Researcher: The target is a bacterial periplasmic or secreted lipoprotein, with this sequence: MGTIPVLKPSEVSAILERLGFAVTRQRGSHKQFRHPDGRGTTVPFHKGRDISPILLRQIAHDISMNIEDFLSHKK

The starting nanobody is: QVQLQESGGGLVEAGGSLRLSCLGSGLISSLAGVGWFRQAPGKEREFVASIITRNGFTNYADSVKGRFTISRDNAKNTVYLQMSSLKPEDTAVYYCAGVDSDGFNVWGQGTQVTVSS

Predicted complex (target, then binder):
């Protein structure tokens, strides 16, 4: 399965929290996620808009993970 | 800015237990997350455990799963690391670290844990 899904912002947030990232400052429609080890990323929470595969790859890259490992924490 | 102070380190025999405490100078509940890290001589600092303030989710390094437990007591403004089944390779300086609501990291000064064989 090489296909990268479209996920809701809430699903991406749940993955990040399972990986130890906590929601910190929100700026407009974007929430910042930070890990105590200094890694961080940002997730948009726009009304009615899901997170594209391109953005999912960027989020995984921001936290130094490959996309497959990132998605393995989806429940 | 919240400052973090570790305590509870010391010398313990292999197989033993130790509880580390991390006390905040301000409310620890104001930090978005709190974690424990460790650094052995000649090695890079490594993640041990974390707890997210909002929902209490915990995360552990594979090397400590099943042996260490992170918890918090908001009434005592303290995050704990309960360590059991300690091994000589757990010997390190243990740091408490957090991330504040603005996204900045805060670190304690560390407490030494030495596990003797």
């Amino acid at each position: 399965m090489g296909t990268i899904p479209v996920l809701k912002p809430s699903e991406v947030s749940a993955i990040l929290e399972r990986l130890g990232f906590a929601v910190t400052r929100q700026r407009g429609s974007h929430k910042q996620f930070r890990h105590p080890d200094g890694r961080g990323t940002t997730v948009p929470f726009h009304k009615g808009r899901d997170i594209s595969p391109i953005l999912l790859r960027q989020i995984a890259h921001d936290i130094s993970m490959n996309i497959e490992d990132f998605l393995s924490h989806k429940k | 800015q919240v400052q973090l102070q570790e305590s509870g380190g010391g010398l313990v025999e292999a197989g033993g237990s130790l509880r580390l405490s991390c006390l905040g100078s301000g409310l620890i509940s104001s930090l978005a997350g709190v974690g424990w890290f460790r650094q052995a001589p000649g090695k890079e600092r490594e993640f041990v455990a974390s707890i997210i303030t909002r929902n209490g989710f915990t995360n552990y390094a594979d090397s400590v799963k099943g042996r260490f437990t992170i918890s918090r007591d908001n009434a005592k403004n303290t995050v704990y690391l309960q360590m059991s089944s300690l091994k000589p390779e757990d010997t390190a300086v243990y740091y408490c670290a957090g991330v504040d609501s603005d996204g900045f990291n805060v670190w304690g000064q560390g407490t030494q844990v030495t596990v003797s064989s």

Modeller: However plausible they look, the structures and binding effects here are all computed, not measured.

Researcher: The first trial is S50N/I52L/R54Q, in the binder's CDR2, numbering sequentially along each chain. What happens?

Modeller: Predicted binding is reduced. The replacements enlarge a small polar residue, move the branch point of a hydrophobic one and remove a positive charge. Neither the starting design nor this variant can be placed reliably on the target, so contacts offer no explanation. The starting design remains the template, the best design so far, on which the next trial is built.

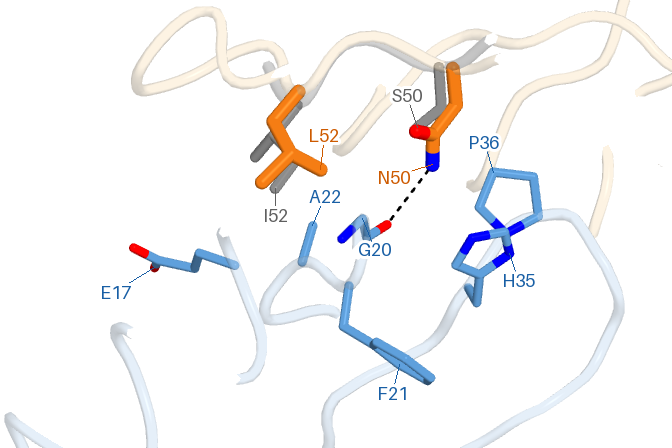
Binder replacements I52L and S50N, with old side chains in gray, new ones in orange, and target residues including E17, A22 and P36 in blue. Only one of the repeated predictions is pictured each time, with dashes for its possible hydrogen bonds; only those that persist from model to model count as bonds in the text.

Researcher: What about F57K/A97I/N105T, which spans CDR2 and CDR3?

Modeller: The calculation disfavors it. An aromatic ring gives way to a flexible cation at 57, while 97 and 105 both become beta-branched. The binding position is still uncertain, so I can't trace the loss to any one of them. The template stays.

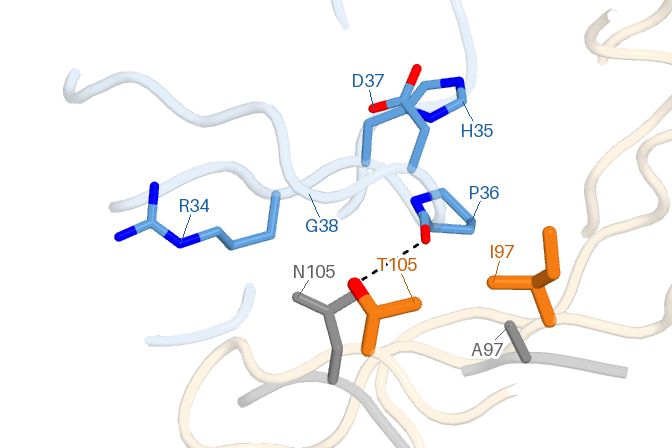
N105T and A97I on the binder, with target residues R34 through G38.

Researcher: And V99I/G103D, both in CDR3?

Modeller: The predicted effect is negative. Isoleucine adds a carbon at 99, and aspartate puts a charge where glycine allowed a flexible backbone. Either might disturb the loop, but there is no dependable complex to check that against. Neither is kept.

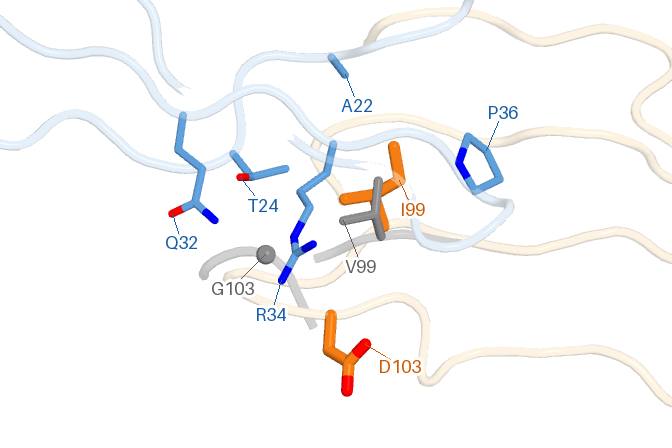
Binder replacements V99I and G103D, shown with target T24, Q32, R34 and P36.

Researcher: How does S50N/I52R/F57I do in CDR2?

Modeller: It is predicted to bind worse than the template and is dropped. Along with asparagine at 50, it brings a long charged side chain to 52 and an aliphatic one to 57. How it meets the target is unresolved, and the result judges only the combination.

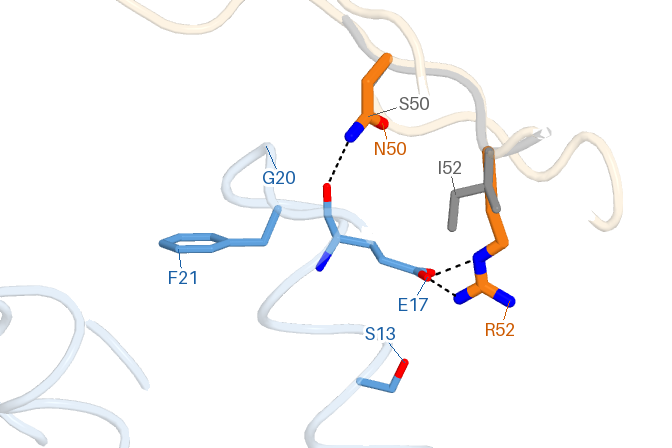
I52R and S50N, with the old binder laid onto the new pose and target S13, E17, G20 and F21 drawn.

Researcher: Next is G35A/S50G/R54W, in CDR1 and CDR2.

Modeller: That set is predicted to weaken binding. It adds a methyl group at 35, removes the side chain at 50 and swaps arginine's charge for a broad aromatic ring at 54. With no trustworthy pose on either side of the comparison, the cause stays open and the template stands.

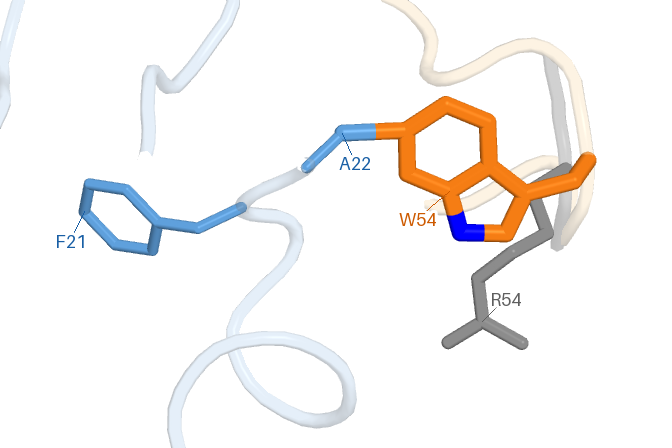
R54W beside target F21 and A22, with the old binder superimposed on the new pose.

Researcher: What does G33A/I52F do in those same loops?

Modeller: Predicted binding is reduced, so we keep the starting design. Both replacements add nonpolar bulk, a methyl at 33 and a ring at 52, but the nanobody still has no well-defined place on the target. Their separate effects are unknown.

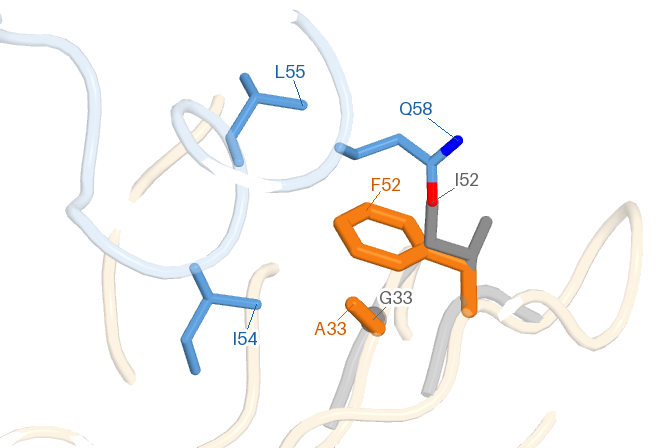
I52F and G33A, with the old binder overlaid on the new pose, alongside target I54, L55 and Q58.

Researcher: And I52K/D102A, in CDR2 and CDR3?

Modeller: This pair is disfavored by the calculation and is discarded. Gaining a lysine and losing an aspartate makes the binder more positive, but the modelled arrangement is too uncertain to say whether charge is the problem.

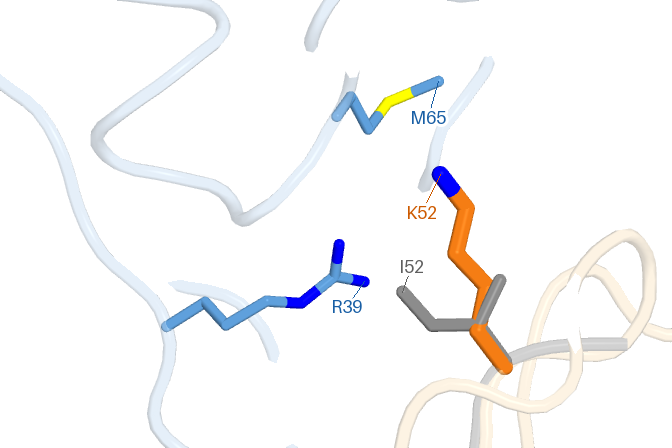
I52K with target R39 and M65, the old binder being laid onto the new pose.

Researcher: What about G33V alone, in CDR1?

Modeller: Predicted binding is improved. The nanobody now takes a well-defined position, with its V33 resting against target A22 and P36. Glycine has no side chain to offer these small nonpolar residues, whereas valine supplies a compact hydrophobic surface and may also steady the loop. Since this is a lone replacement, the gain belongs to it, and the G33V design becomes the template.

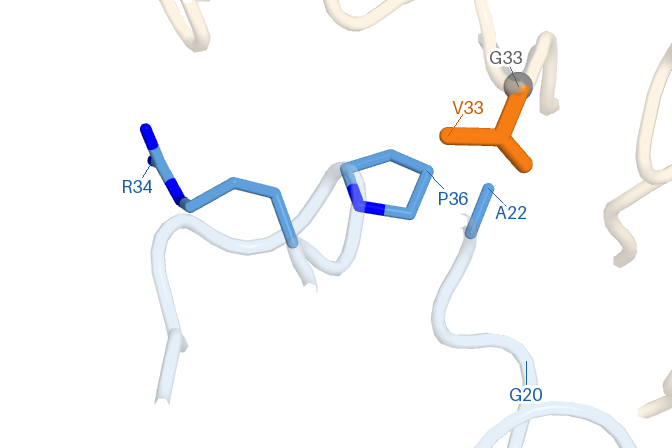
Binder replacement G33V, with target G20, A22, R34 and P36.

Researcher: What happens with V33L at that same position?

Modeller: The predicted effect is strongly negative. Valine's fit against target A22 and P36 gives way to a complex that can't be placed with confidence. Leucine is also hydrophobic, but it is longer and branches farther from the backbone, so I infer that this spot selects for size and shape. V33 stays.

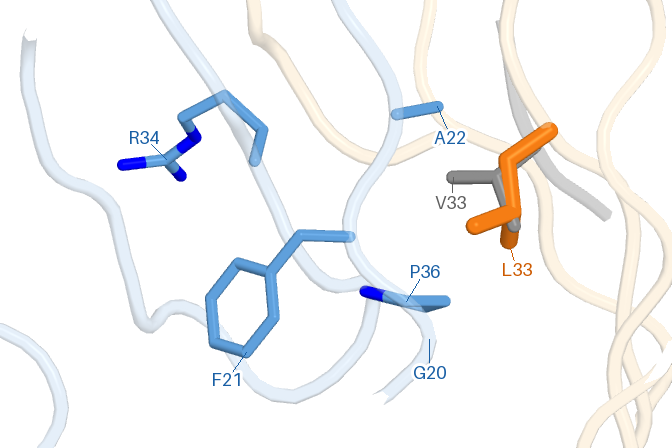
V33L on the binder, shown with target residues including A22, R34 and P36.

Researcher: How about F57K/G103Q, in CDR2 and CDR3?

Modeller: It is predicted to bind far worse. In the template, binder F57 lies against target E17, and the backbone of binder G103 hydrogen-bonds to target R34. The variant has no reliable pose. Lysine near a glutamate might look attractive, but losing the ring's packing or crowding the glycine site could outweigh that. The trial can't distinguish these possibilities, and both replacements are dropped.

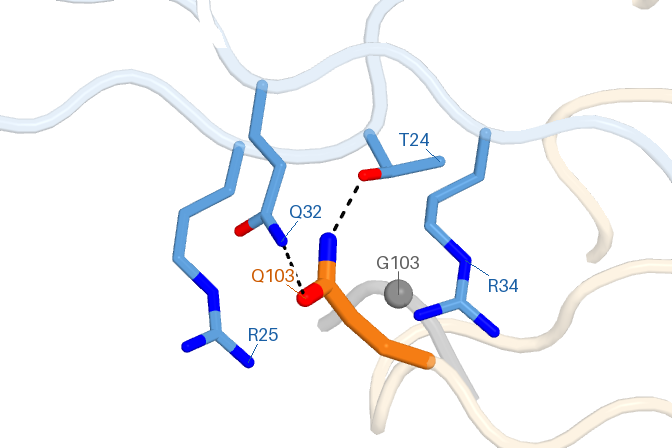
Binder replacement G103Q, with target T24, R25, Q32 and R34.

Researcher: And F57Y by itself?

Modeller: Predicted binding is essentially unchanged. Tyrosine keeps the ring against target E17 and also reaches target R18. That extra contact brings no clear benefit, which suggests the hydroxyl is simply tolerated. The template keeps F57.

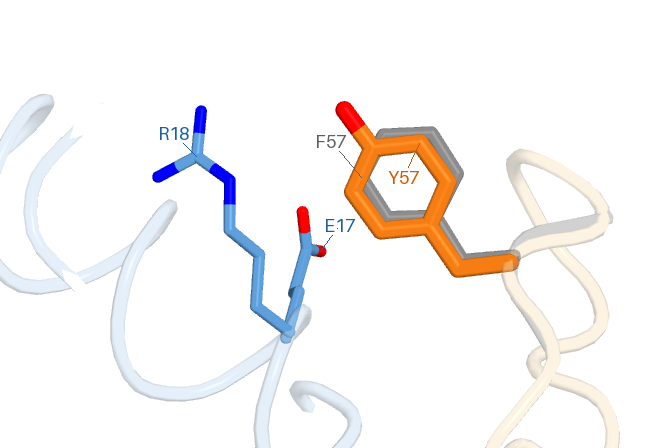
F57Y on the binder, beside target E17 and R18.

Researcher: Next is V33I/V99W, in CDR1 and CDR3.

Modeller: The calculation strongly disfavors it. The template's valines both touch target P36, with V33 also meeting target A22 and V99 meeting target R34. Once both are enlarged, the binding position becomes uncertain. Crowding around P36 is a reasonable inference, though I can't say whether isoleucine alone would be tolerated. The template is unchanged.

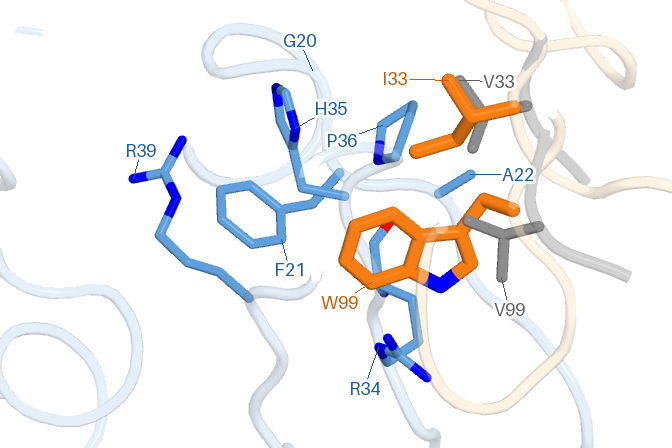
V99W and V33I, with the variant laid onto the earlier design's pose and target residues including A22, R34 and P36.

Researcher: What does F57I/N59V/S101A do, across CDR2 and CDR3?

Modeller: It is predicted to strengthen binding greatly, and all three replacements join V33 in the template. Binder I57 leans on target E17 as phenylalanine did, so that contact doesn't need a ring. Binder N59 had hydrogen-bonded to the backbone of target R18 and lain against G20, while V59 only skims the target from E17 to G20. In CDR3, S101 had just grazed target T24 and R25, and A101 now makes a backbone-to-backbone hydrogen bond with R25. Elsewhere, binder V99 loses contact with target P36.

Valine may be cheaper to strip of water than asparagine, and alanine may help the loop settle against the target strand. Both ideas are inferences, and no single replacement can take the credit.

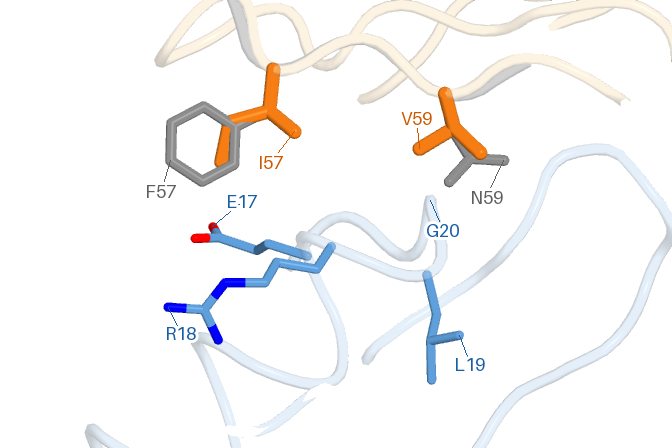
Binder replacements N59V and F57I, with target E17, R18, L19 and G20.

Researcher: How does R54K/V99L fare, again in CDR2 and CDR3?

Modeller: Predicted binding is sharply reduced. The template has a salt bridge from binder R54 to target E17, and binder V99 sits against target R34. The variant no longer docks in a dependable way. Lysine keeps the charge but lacks arginine's reach and its flat hydrogen-bonding group, while leucine needs more room than valine. Either seemingly conservative change could be responsible, and neither is carried forward.

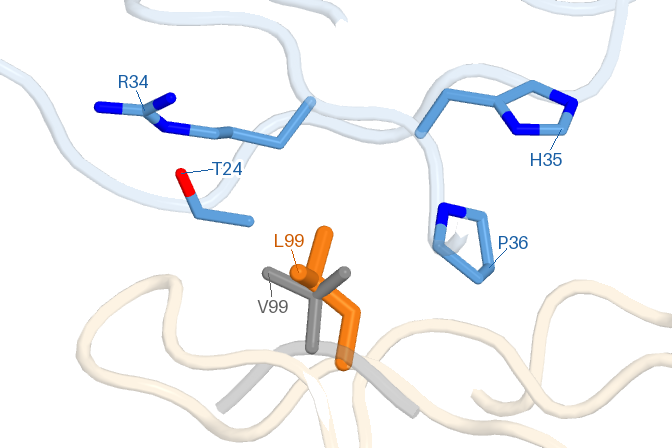
V99L on the binder, with target T24, R34, H35 and P36.

Researcher: And V99P/N105S, both in CDR3?

Modeller: The predicted effect is positive, making this the new template. Binder P99 keeps valine's contact with target R34 and adds target T24, which binder A32 now touches too. Binder S105 preserves asparagine's hydrogen bond to the backbone of target P36 but gives up the one to R34. The backbone bond from binder G103 to target R34 also disappears.

Proline's compact ring may hold the loop in a shape that packs well enough to offset the lost hydrogen bonds, though its contribution isn't separated from serine's.

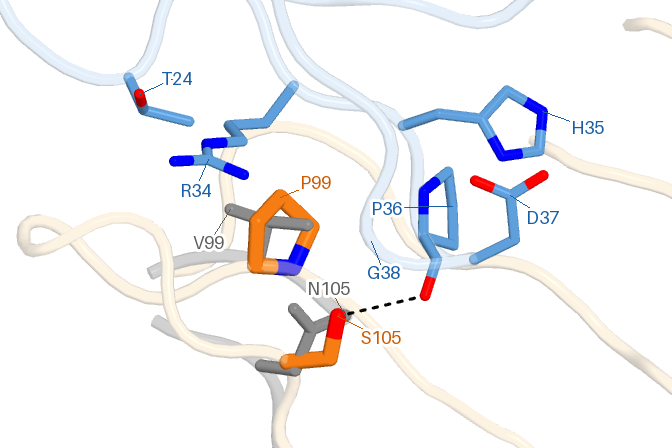
N105S and V99P on the binder, with target residues including T24, R34 and P36.

Researcher: What about V33G/V59N, which restores the starting residues at those CDR1 and CDR2 positions?

Modeller: That design is predicted to bind far worse, so both valines stay. Binder G33 hardly reaches target A22 and P36, where valine had packed. Binder N59 replaces valine's light touch with a hydrogen bond to the backbone of target R18 and contact with L19, and binder P99 gains contact with target P36. These additions don't rescue it. Losing V33 probably matters, given the result for G33V alone, but the share due to position 59 is unknown.

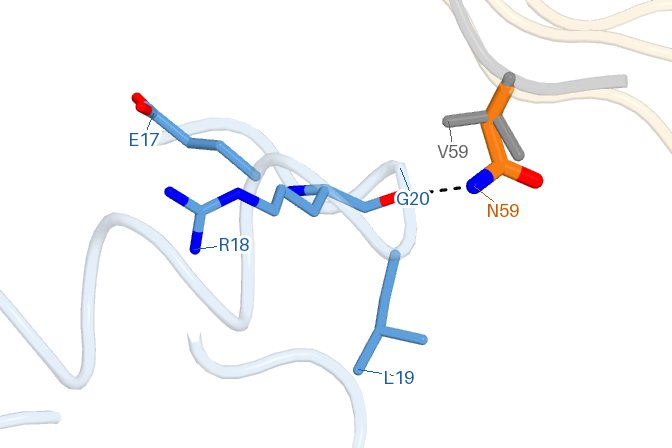
Binder replacement V59N, alongside target E17 through G20.

Researcher: What does S105K do in CDR3?

Modeller: The predicted effect is about neutral. Serine's hydrogen bond to the backbone of target P36 is exchanged for one to the backbone of target D37, and the lysine also lies along D37. No salt bridge appears despite the opposite charges. It looks like an even trade, and the template keeps S105.

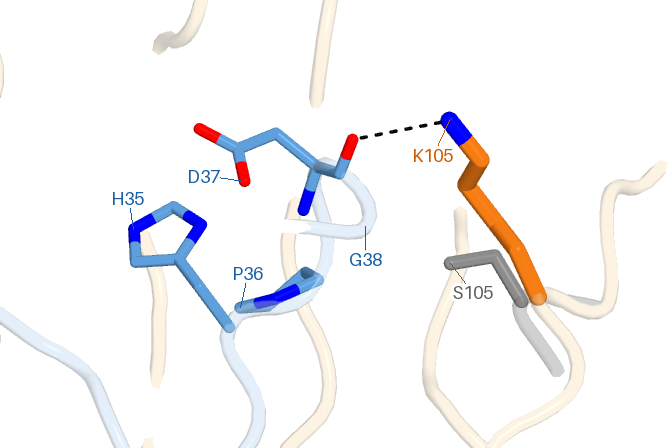
S105K on the binder, with target H35, P36, D37 and G38.

Researcher: And N55K/A101P/G103Y, in CDR2 and CDR3?

Modeller: It is predicted to weaken binding greatly and is not kept. In the template, binder N55 hydrogen-bonds to target E17, A101 by now only brushes target T24 and R25, and G103 lightly touches target R34. The variant's placement is unreliable. Lysine could upset the hydrogen-bond geometry, proline removes a backbone NH and restricts the loop, and tyrosine adds considerable bulk. Any of these might contribute.

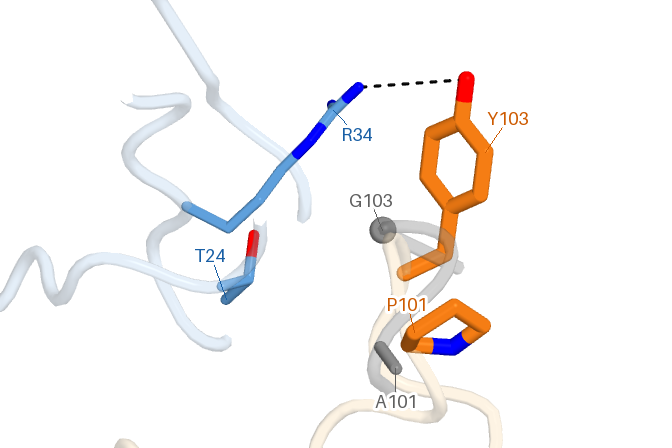
Binder replacements G103Y and A101P, with target T24 and R34.

Researcher: Which design is best overall?

Modeller: The one carrying G33V/F57I/N59V/V99P/S101A/N105S. It is predicted to bind far better than the start, with a confidently modelled interface. Its sequence is: QVQLQESGGGLVEAGGSLRLSCLGSGLISSLAVVGWFRQAPGKEREFVASIITRNGITVYADSVKGRFTISRDNAKNTVYLQMSSLKPEDTAVYYCAGPDADGFSVWGQGTQVTVSS

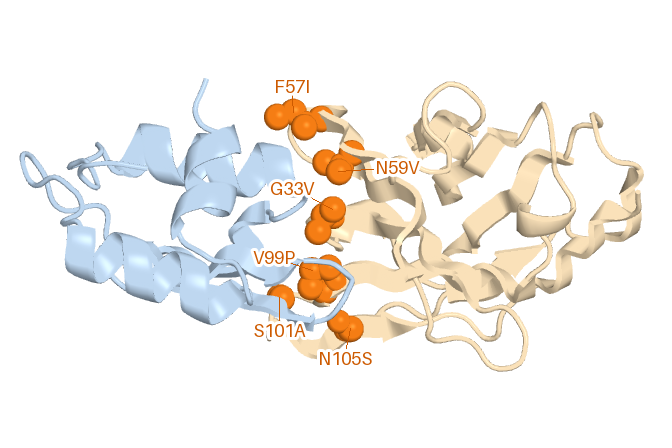
The whole final complex, with the target in pale blue, the binder in pale orange and side chains that differ from the start as orange spheres.

Researcher: So what does this target want from a binder?

Modeller: The predictions favor compact nonpolar side chains against target A22, T24, R34 and P36. The clearest case is valine at binder position 33, where both glycine and leucine do worse. Binder A32 and P99 extend that packing, while framework residues F37 and F47 cover the target from H35 to D37.

Around this patch, the favored design surrounds target E17 with a salt bridge from binder R54, a hydrogen bond from N55 and hydrophobic packing from I52 and I57. Binder D102 pairs its negative charge with target R25. These roles come from the modelled structure, and positions 52, 54, 55 and 102 are never changed alone. Binder V59 and A101 are favored as part of a group, despite their light contacts. There is some freedom at 57, where phenylalanine, tyrosine and isoleucine all pack, and at 105, where serine or lysine can bond to the target backbone.

The predictions argue against lengthening binder 33 to leucine and, on the weaker evidence of combined replacements, against enlarging 99, replacing G103, putting lysine at 57 or disturbing the polar partners of target E17. They favor a close fit of small side chains, even in designs that give up hydrogen bonds.